# Antibody variants against a bacterial glycogen-binding domain

The starting design was an antibody Fv set against the strands and loops of a bacterial AMP-activated protein kinase glycogen-binding domain-containing protein. Every structure and binding outcome here was computed, and none came from an experiment.

Target sequence: MLTMKKNGNRVWVTFTFSPTYSVEDVAVSGEWNEWKEEPMKQKKNGDYYITKILRAGDSFQFGYKVNQNDWLTEEACPSVPTVYASQNSLLTL

Starting design: VH: QVQLQQSGPRLVRPSQTLSLTCAISGDSISNEKFAWSWIRQSPSRGLEWLGRTHYRGTWKNKYAVSVESRITVNPDTSRNQFTLQLNSVTPEDTALYYCARAVKGGSGLGFLAYWGQGTLVTVSS VL: QSALTQPASVSGSPGQSITISCTGTSSDVKLINRIHWYQQHPDKAPKVLLYEVSKRPSGVSSRFSGSKSGNTASLTISGLQAEDQADYHCQSLDDKLYLVFGGGTKLTVL

A model of the two together, with the target as the first chain:
């Protein structure tokens, strides 16, 4: 799930990942920092979240690394194909 | 269908510049999904990544620390190719040189599915 | 100094299973989670076997499998065949997104 708050030429993007199975960690990884994995914080309800400040008018491919192994897309975003039948999410700001 | 074809001299004198070219067919050098790398192989060092170039609005390069003062990787969009220049070579730079296409992001980050044929470069007086 | 350590050589007989290890020299398990494996026959460029520890591209035999435990990734070759005699390389990216290779492992099929 994504929420966005625009402020001038910047967008405060909150990524929320809600686990449907046993999850010990989640990181977001995207084009904004050359695909470095950024650990997400866990809420009391079990959801994982992180807020990024990104530039309006940009677009970025991204996804979630779950349990340091699984690559998952964001349901709120269009998917784009990558190599070996994998997909990335496309964030348009 | 993606192919990387290497060319360049096989003998280089010490203190000279090693220059190699990698021509790309079946893909564009400007494809933002990929980075274009140079790698070398020697019996004493094994496989060694030297550097890469990639396009994300502008051309961006990264070089291995061991060679960063001597290396340049240049994209050429008009010829759909990229070059390696390694300055001030010594006999320690004798190796089999490869170009390769790397996955830039998402699943498979850093994976090298396509390699050039290799060019054995000897640095000798 | 992040590096990947492989045994210099391993051997096995036809039909056996063998395992090649790739161990990170730092406590950063991210290197091991991003391990890719390549096979290299003499005078040939490396070719892909596995990516991201255990994922097998289309066209790679199911005799090749990958796993990880702690700071070690493993390539397992089951039903060993003569054509499996080659060099095997592990590769990852460090925290600066520099490509890092293991030293390589020569597999001999007896």

Numbering runs sequentially along each chain. Antibody residues carry HC (heavy chain) or LC (light chain), and residues without either label belong to the target.

HC Phe34 and HC Val103 rested on Val83, while HC Phe111, LC Tyr51 and LC Pro57 gathered around Tyr84. In the third heavy-chain binding loop, CDR-H3, HC Ser107 met Trp71 and HC Leu109 met Trp35. Among the charged residues, HC Glu32 and HC Arg56 lay by Glu31, HC Lys62 paired with Glu34, and LC Glu52 paired with Lys65.

## Design 1: HC G105V + LC Y51M

The HC G105V + LC Y51M substitutions compromised predicted affinity. HC Gly105 had grazed Trp35 and Asn88, and the framework residue LC Tyr51 had lain against Tyr84. The variant had no reliable pose, so crowding in the loop and loss of an aromatic contact were only possible explanations. The start remained the running best.

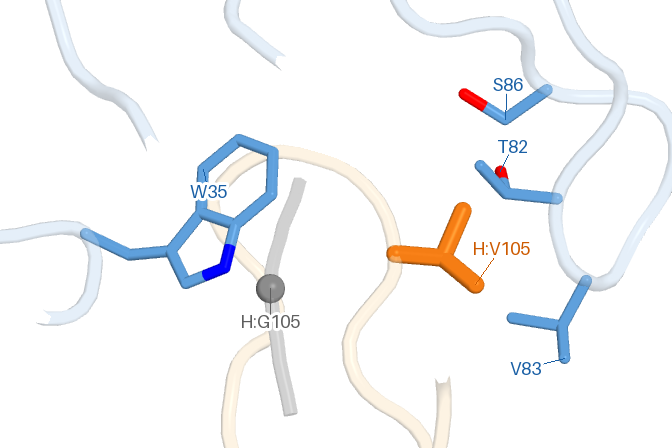
HC G105V overlaid on the earlier pose near Trp35, Thr82, Val83 and Ser86, with the old side chain gray, the new one orange and target residues blue. Here and below, any dashes link polar atoms that lie close in one sampled model; the discussion ignores those that don't recur across predictions.

## Design 2: LC Y51M + LC L97K

Given LC Y51M + LC L97K, the antibody was expected to bind worse. Besides losing the same ring, it lost LC Leu97, which had leaned on Glu34 and Lys36. Lysine might attract the first and repel the second, but the modelled complex was too uncertain to tell.

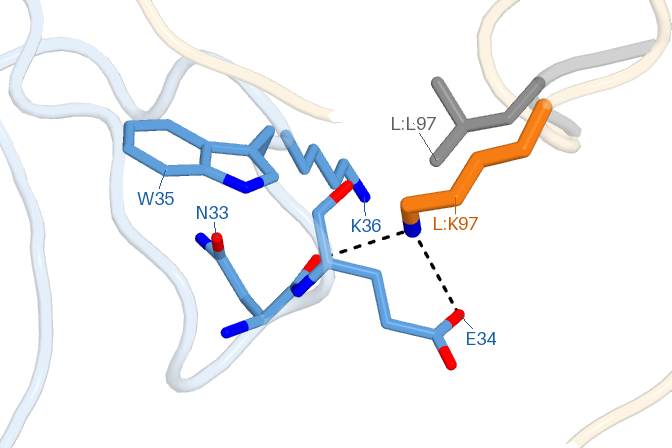
LC L97K beside target Asn33, Glu34, Trp35 and Lys36.

## Design 3: HC G105I + HC G106F + LC N33L + LC P57W

Compared with the running best, HC G105I + HC G106F + LC N33L + LC P57W produced looser predicted binding. Two CDR-H3 glycines near Trp35 and Asn88 became bulky, as did LC Pro57 beside Tyr84. A leucine side chain also could not hydrogen-bond to Gln68 as LC Asn33 had. No dependable pose emerged to distinguish these possible costs.

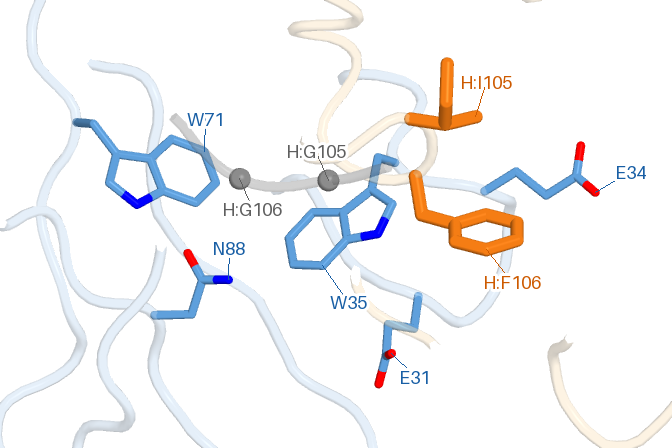
HC G105I + HC G106F overlaid on the earlier pose, with Glu31, Glu34, Trp35, Trp71 and Asn88.

## Design 4: HC R56K + HC G105L + HC L109W + LC D95E

Under HC R56K + HC G105L + HC L109W + LC D95E, computed binding was worse. HC Arg56 had made a salt bridge to Glu31 and a hydrogen bond to the Ser59 backbone. Lysine kept the charge but offered fewer hydrogen-bond donors, while the other substitutions added bulk near Trp35 and Lys36. The new contacts could not be established.

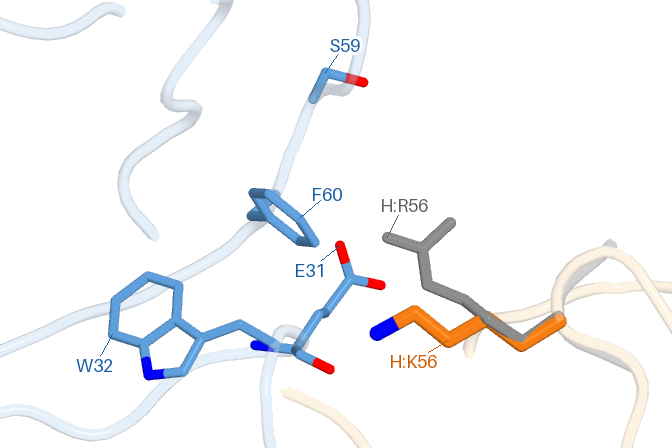
HC R56K overlaid on the earlier pose, with Glu31, Trp32, Ser59 and Phe60.

## Design 5: HC R56Y + HC S107G + LC N33G + LC L97K

In the HC R56Y + HC S107G + LC N33G + LC L97K variant, predicted binding was weaker than in the running best. Tyrosine removed a positive charge beside Glu31, the glycines removed side chains at Trp71 and Gln68, and lysine added charge near Lys36. Any of these could have mattered, and the antibody's placement was uncertain.

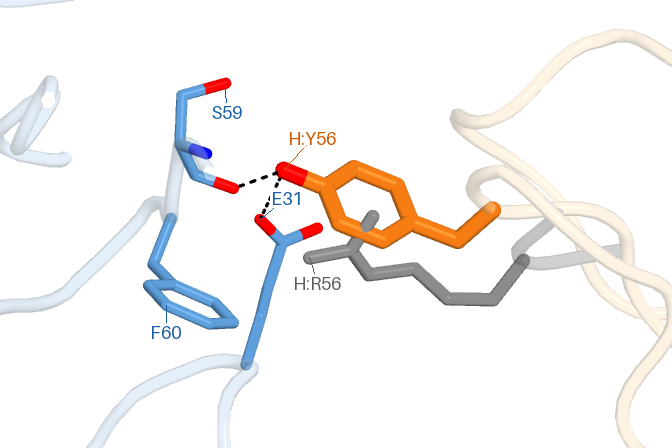
HC R56Y beside Glu31, Ser59 and Phe60.

## Design 6: HC K33Q + HC R56Y + HC G106D + HC S107G

In the presence of HC K33Q + HC R56Y + HC G106D + HC S107G, modelled binding appeared diminished. HC Lys33 had only brushed Pro81. Losing HC Arg56 or placing an acid near Trp35 and Trp71 seemed likelier costs, though no trustworthy pose confirmed either.

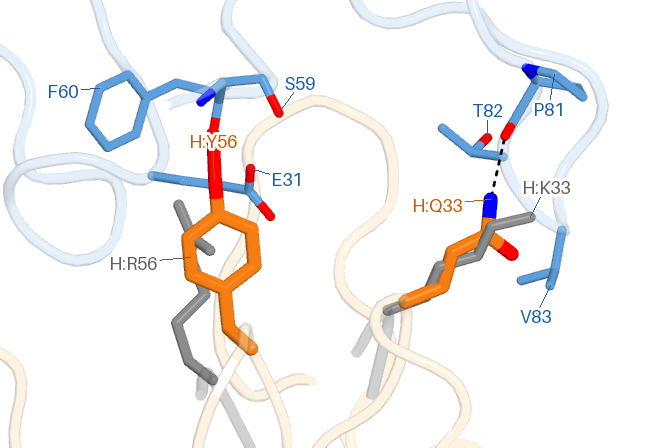
HC K33Q + HC R56Y with Glu31, Ser59, Pro81, Thr82 and Val83.

## Design 7: HC F111G

The HC F111G substitution reduced predicted affinity. It deleted a CDR-H3 ring that had rested against Tyr84, and the variant did not settle into a clear pose. As a lone substitution, it suggested that this ring mattered, either for covering Tyr84 or for supporting the loop.

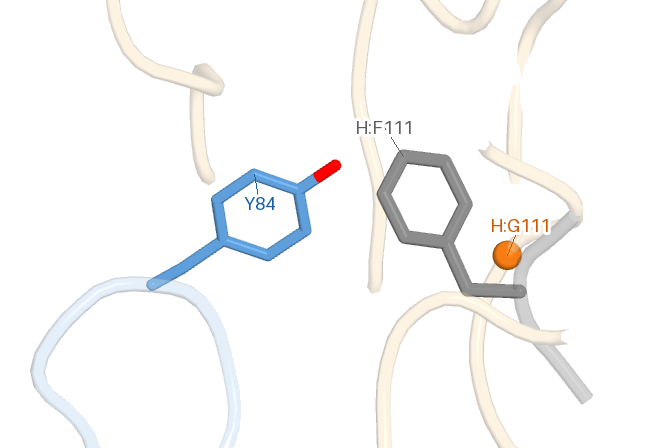
HC F111G overlaid on the earlier pose beside Tyr84.

## Design 8: HC G106I + LC P57W

Given HC G106I + LC P57W, the antibody was predicted to bind worse. HC Gly106 had skimmed Trp35, Trp71 and Asn88, and LC Pro57 had touched Tyr84. Either larger replacement might have lacked room, but their contacts remained unresolved.

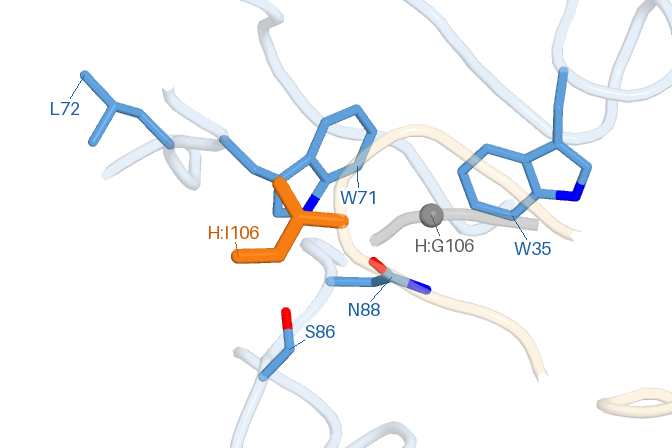
HC G106I overlaid on the earlier pose, with Trp35, Trp71, Leu72, Ser86 and Asn88.

## Design 9: HC K60G + HC V103A

Against the running best, HC K60G + HC V103A produced looser computed binding. HC Lys60 had no consistent partner, whereas HC Val103 had pressed against Val83. Alanine may have thinned that hydrophobic contact, or glycine may have loosened CDR-H2. The predicted arrangement was too doubtful to decide.

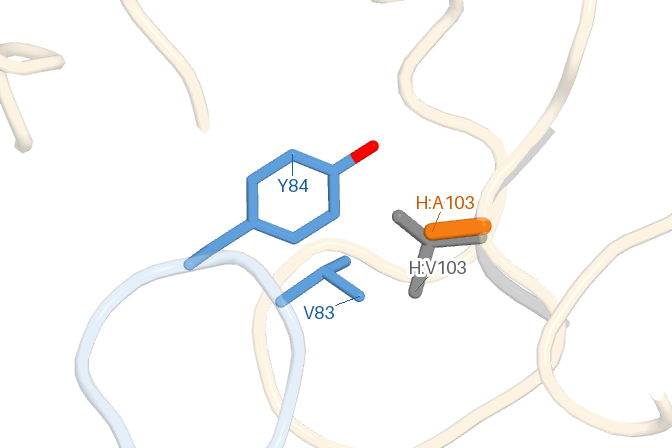
HC V103A beside Val83 and Tyr84.

## Design 10: HC G106I

Under HC G106I alone, predicted binding was worse. The glycine had made only faint contacts, yet replacing it left no convincing pose. It may have allowed a close approach or a backbone shape that branched isoleucine could not. The start was still the running best.

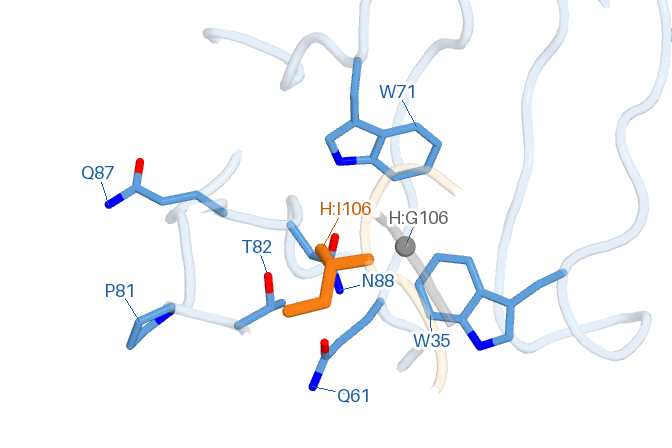
HC G106I overlaid on the earlier pose, with Trp35, Gln61, Trp71, Pro81 and Asn88.

## Design 11: HC E32R + HC L109M

In the HC E32R + HC L109M variant, predicted binding was far stronger than in the running best. HC Glu32 had placed a negative charge beside the likewise negative Glu31. Arginine formed a salt bridge there and hydrogen-bonded to Ser59, including its backbone. HC Met109 kept leucine's contact with Trp35.

Elsewhere, salt bridges formed from HC Arg56 to Asp58 and LC Arg34 to Glu37, while those from HC Lys62 to Glu34 and LC Glu52 to Lys65 disappeared. Turning repulsion into attraction was a plausible explanation, but neither substitution was tested alone. Both were carried forward.

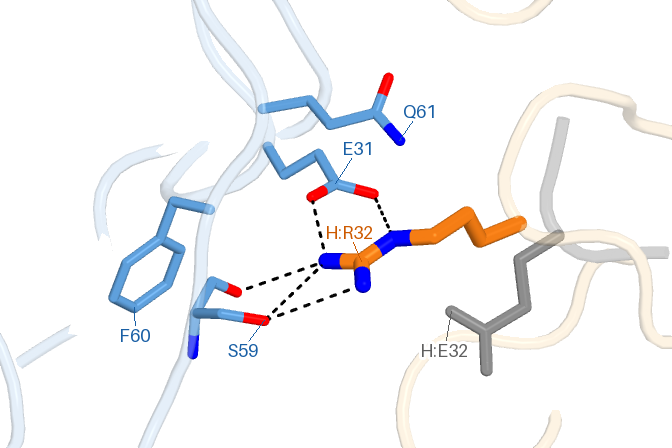
HC E32R beside Glu31, Ser59, Phe60 and Gln61.

## Design 12: LC K96D

In the presence of LC K96D, modelled binding appeared enhanced. LC Lys96, in CDR-L3, had made no lasting contact, and aspartate only just reached Lys36, so direct contacts explained little. Charges act at a distance, however, and an acid probably suited the neighborhood of Lys36 better. This design became the running best.

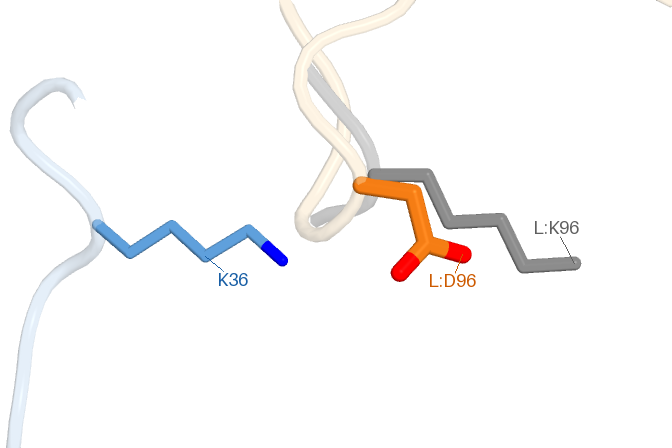
LC K96D beside Lys36.

## Design 13: HC R32T + HC F34L

The HC R32T + HC F34L substitutions severely compromised predicted affinity. Threonine lost the Glu31 salt bridge and the Ser59 backbone bond, and leucine scarcely reached Val83. HC Arg56 also parted from Asp58. New contacts from HC Val103 to Tyr84 and LC Asp96 to Lys36 evidently did not compensate, and neither substitution was kept.

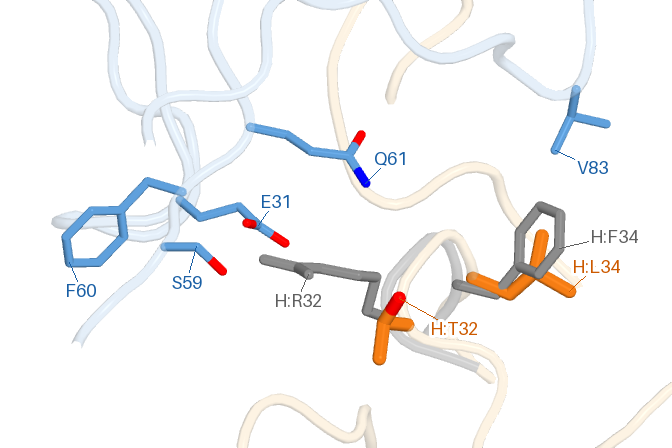
HC R32T + HC F34L with Glu31, Ser59, Phe60, Gln61 and Val83.

## Design 14: HC K33Y

Given HC K33Y, the antibody was expected to bind worse. In the running best, HC Lys33 had hydrogen-bonded to the Pro81 backbone and lain along Thr82. Tyrosine rested on Gln61 instead, apparently a poor exchange despite a new hydrogen bond from HC Ser107 to Ser86. The running best was unchanged.

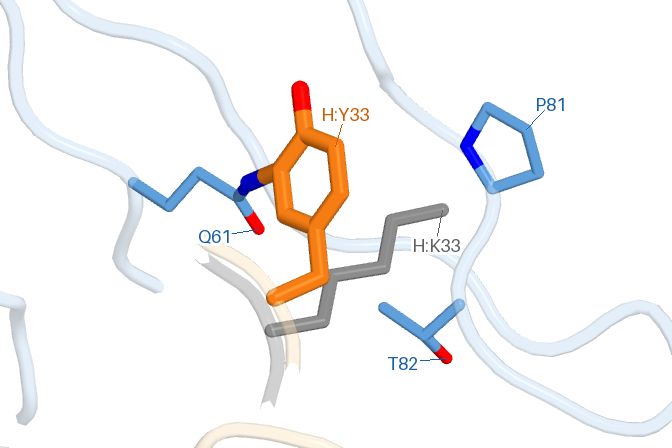
HC K33Y beside Gln61, Pro81 and Thr82.

## Design 15: HC K33Y + HC K104F + HC S107P + HC G108P

Compared with the running best, HC K33Y + HC K104F + HC S107P + HC G108P produced far tighter predicted binding. This time HC Tyr33 hydrogen-bonded to Gln61 and spread across Gln61, Thr82 and Val83. Three CDR-H3 positions with little or no contact in the running best found partners: HC Phe104 met Glu34, HC Pro107 met Trp71 and HC Pro108 met Tyr84.

HC Lys60 also reached Glu34, HC Val103 reached Tyr84, and the HC Gly105 backbone hydrogen-bonded to Asn88. Contacts were lost between HC Arg32 and the Ser59 backbone, HC Arg56 and Asp58, and LC Leu97 and Glu34. The prolines may have stiffened the loop while presenting their rings to aromatic neighbors. Since tyrosine alone had fared worse, the gain seemed to need at least one loop substitution. All four were kept.

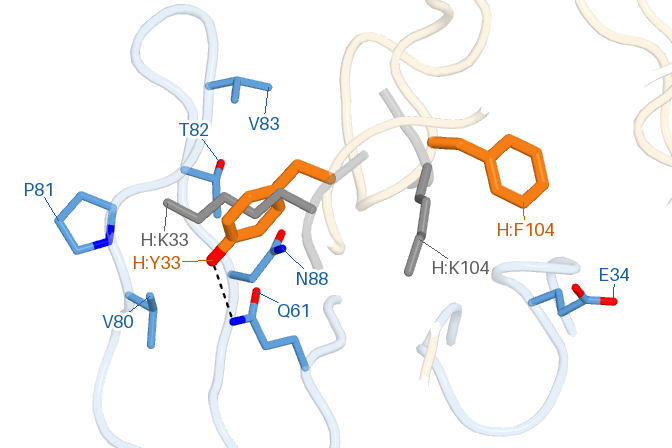
HC K33Y + HC K104F with Glu34, Gln61, Pro81, Thr82, Val83 and Asn88.

## The overall best

Design 15 ranked highest, with a confidently modelled interface and far better predicted binding than the start. It carried HC E32R + HC K33Y + HC K104F + HC S107P + HC G108P + HC L109M + LC K96D.

Final design: VH: QVQLQQSGPRLVRPSQTLSLTCAISGDSISNRYFAWSWIRQSPSRGLEWLGRTHYRGTWKNKYAVSVESRITVNPDTSRNQFTLQLNSVTPEDTALYYCARAVFGGPPMGFLAYWGQGTLVTVSS VL: QSALTQPASVSGSPGQSITISCTGTSSDVKLINRIHWYQQHPDKAPKVLLYEVSKRPSGVSSRFSGSKSGNTASLTISGLQAEDQADYHCQSLDDDLYLVFGGGTKLTVL

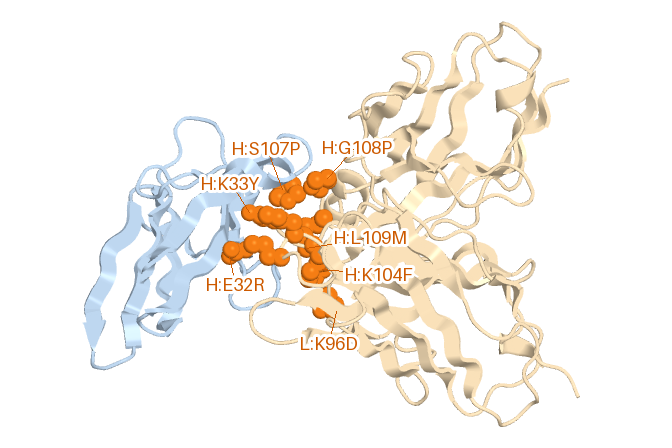
The whole final complex, with the target pale blue, the antibody pale orange and side chains that differ from the start as orange spheres.

## What this target wanted

The predictions favored complementary charges: arginines at HC 32 and HC 56 for Glu31, and aspartate at LC 96, which ended in a salt bridge with Lys36. They also favored hydrophobic cover over Val83 and Tyr84, supplied by HC Phe34, HC Val103, HC Pro108, HC Phe111 and LC Tyr51, with HC Met109 on Trp35 and HC Pro107 on Trp71. Aromatic rings at HC 33 and HC 104 were favored as part of a set with the two prolines.

The predictions disfavored stripping the ring from HC 111, placing isoleucine at HC 106, and introducing HC Tyr33 alone. Less directly, because the evidence came from combined substitutions, they argued against an acid beside Glu31, smaller side chains facing Val83, bulk at HC 105, and replacing either arginine at Glu31.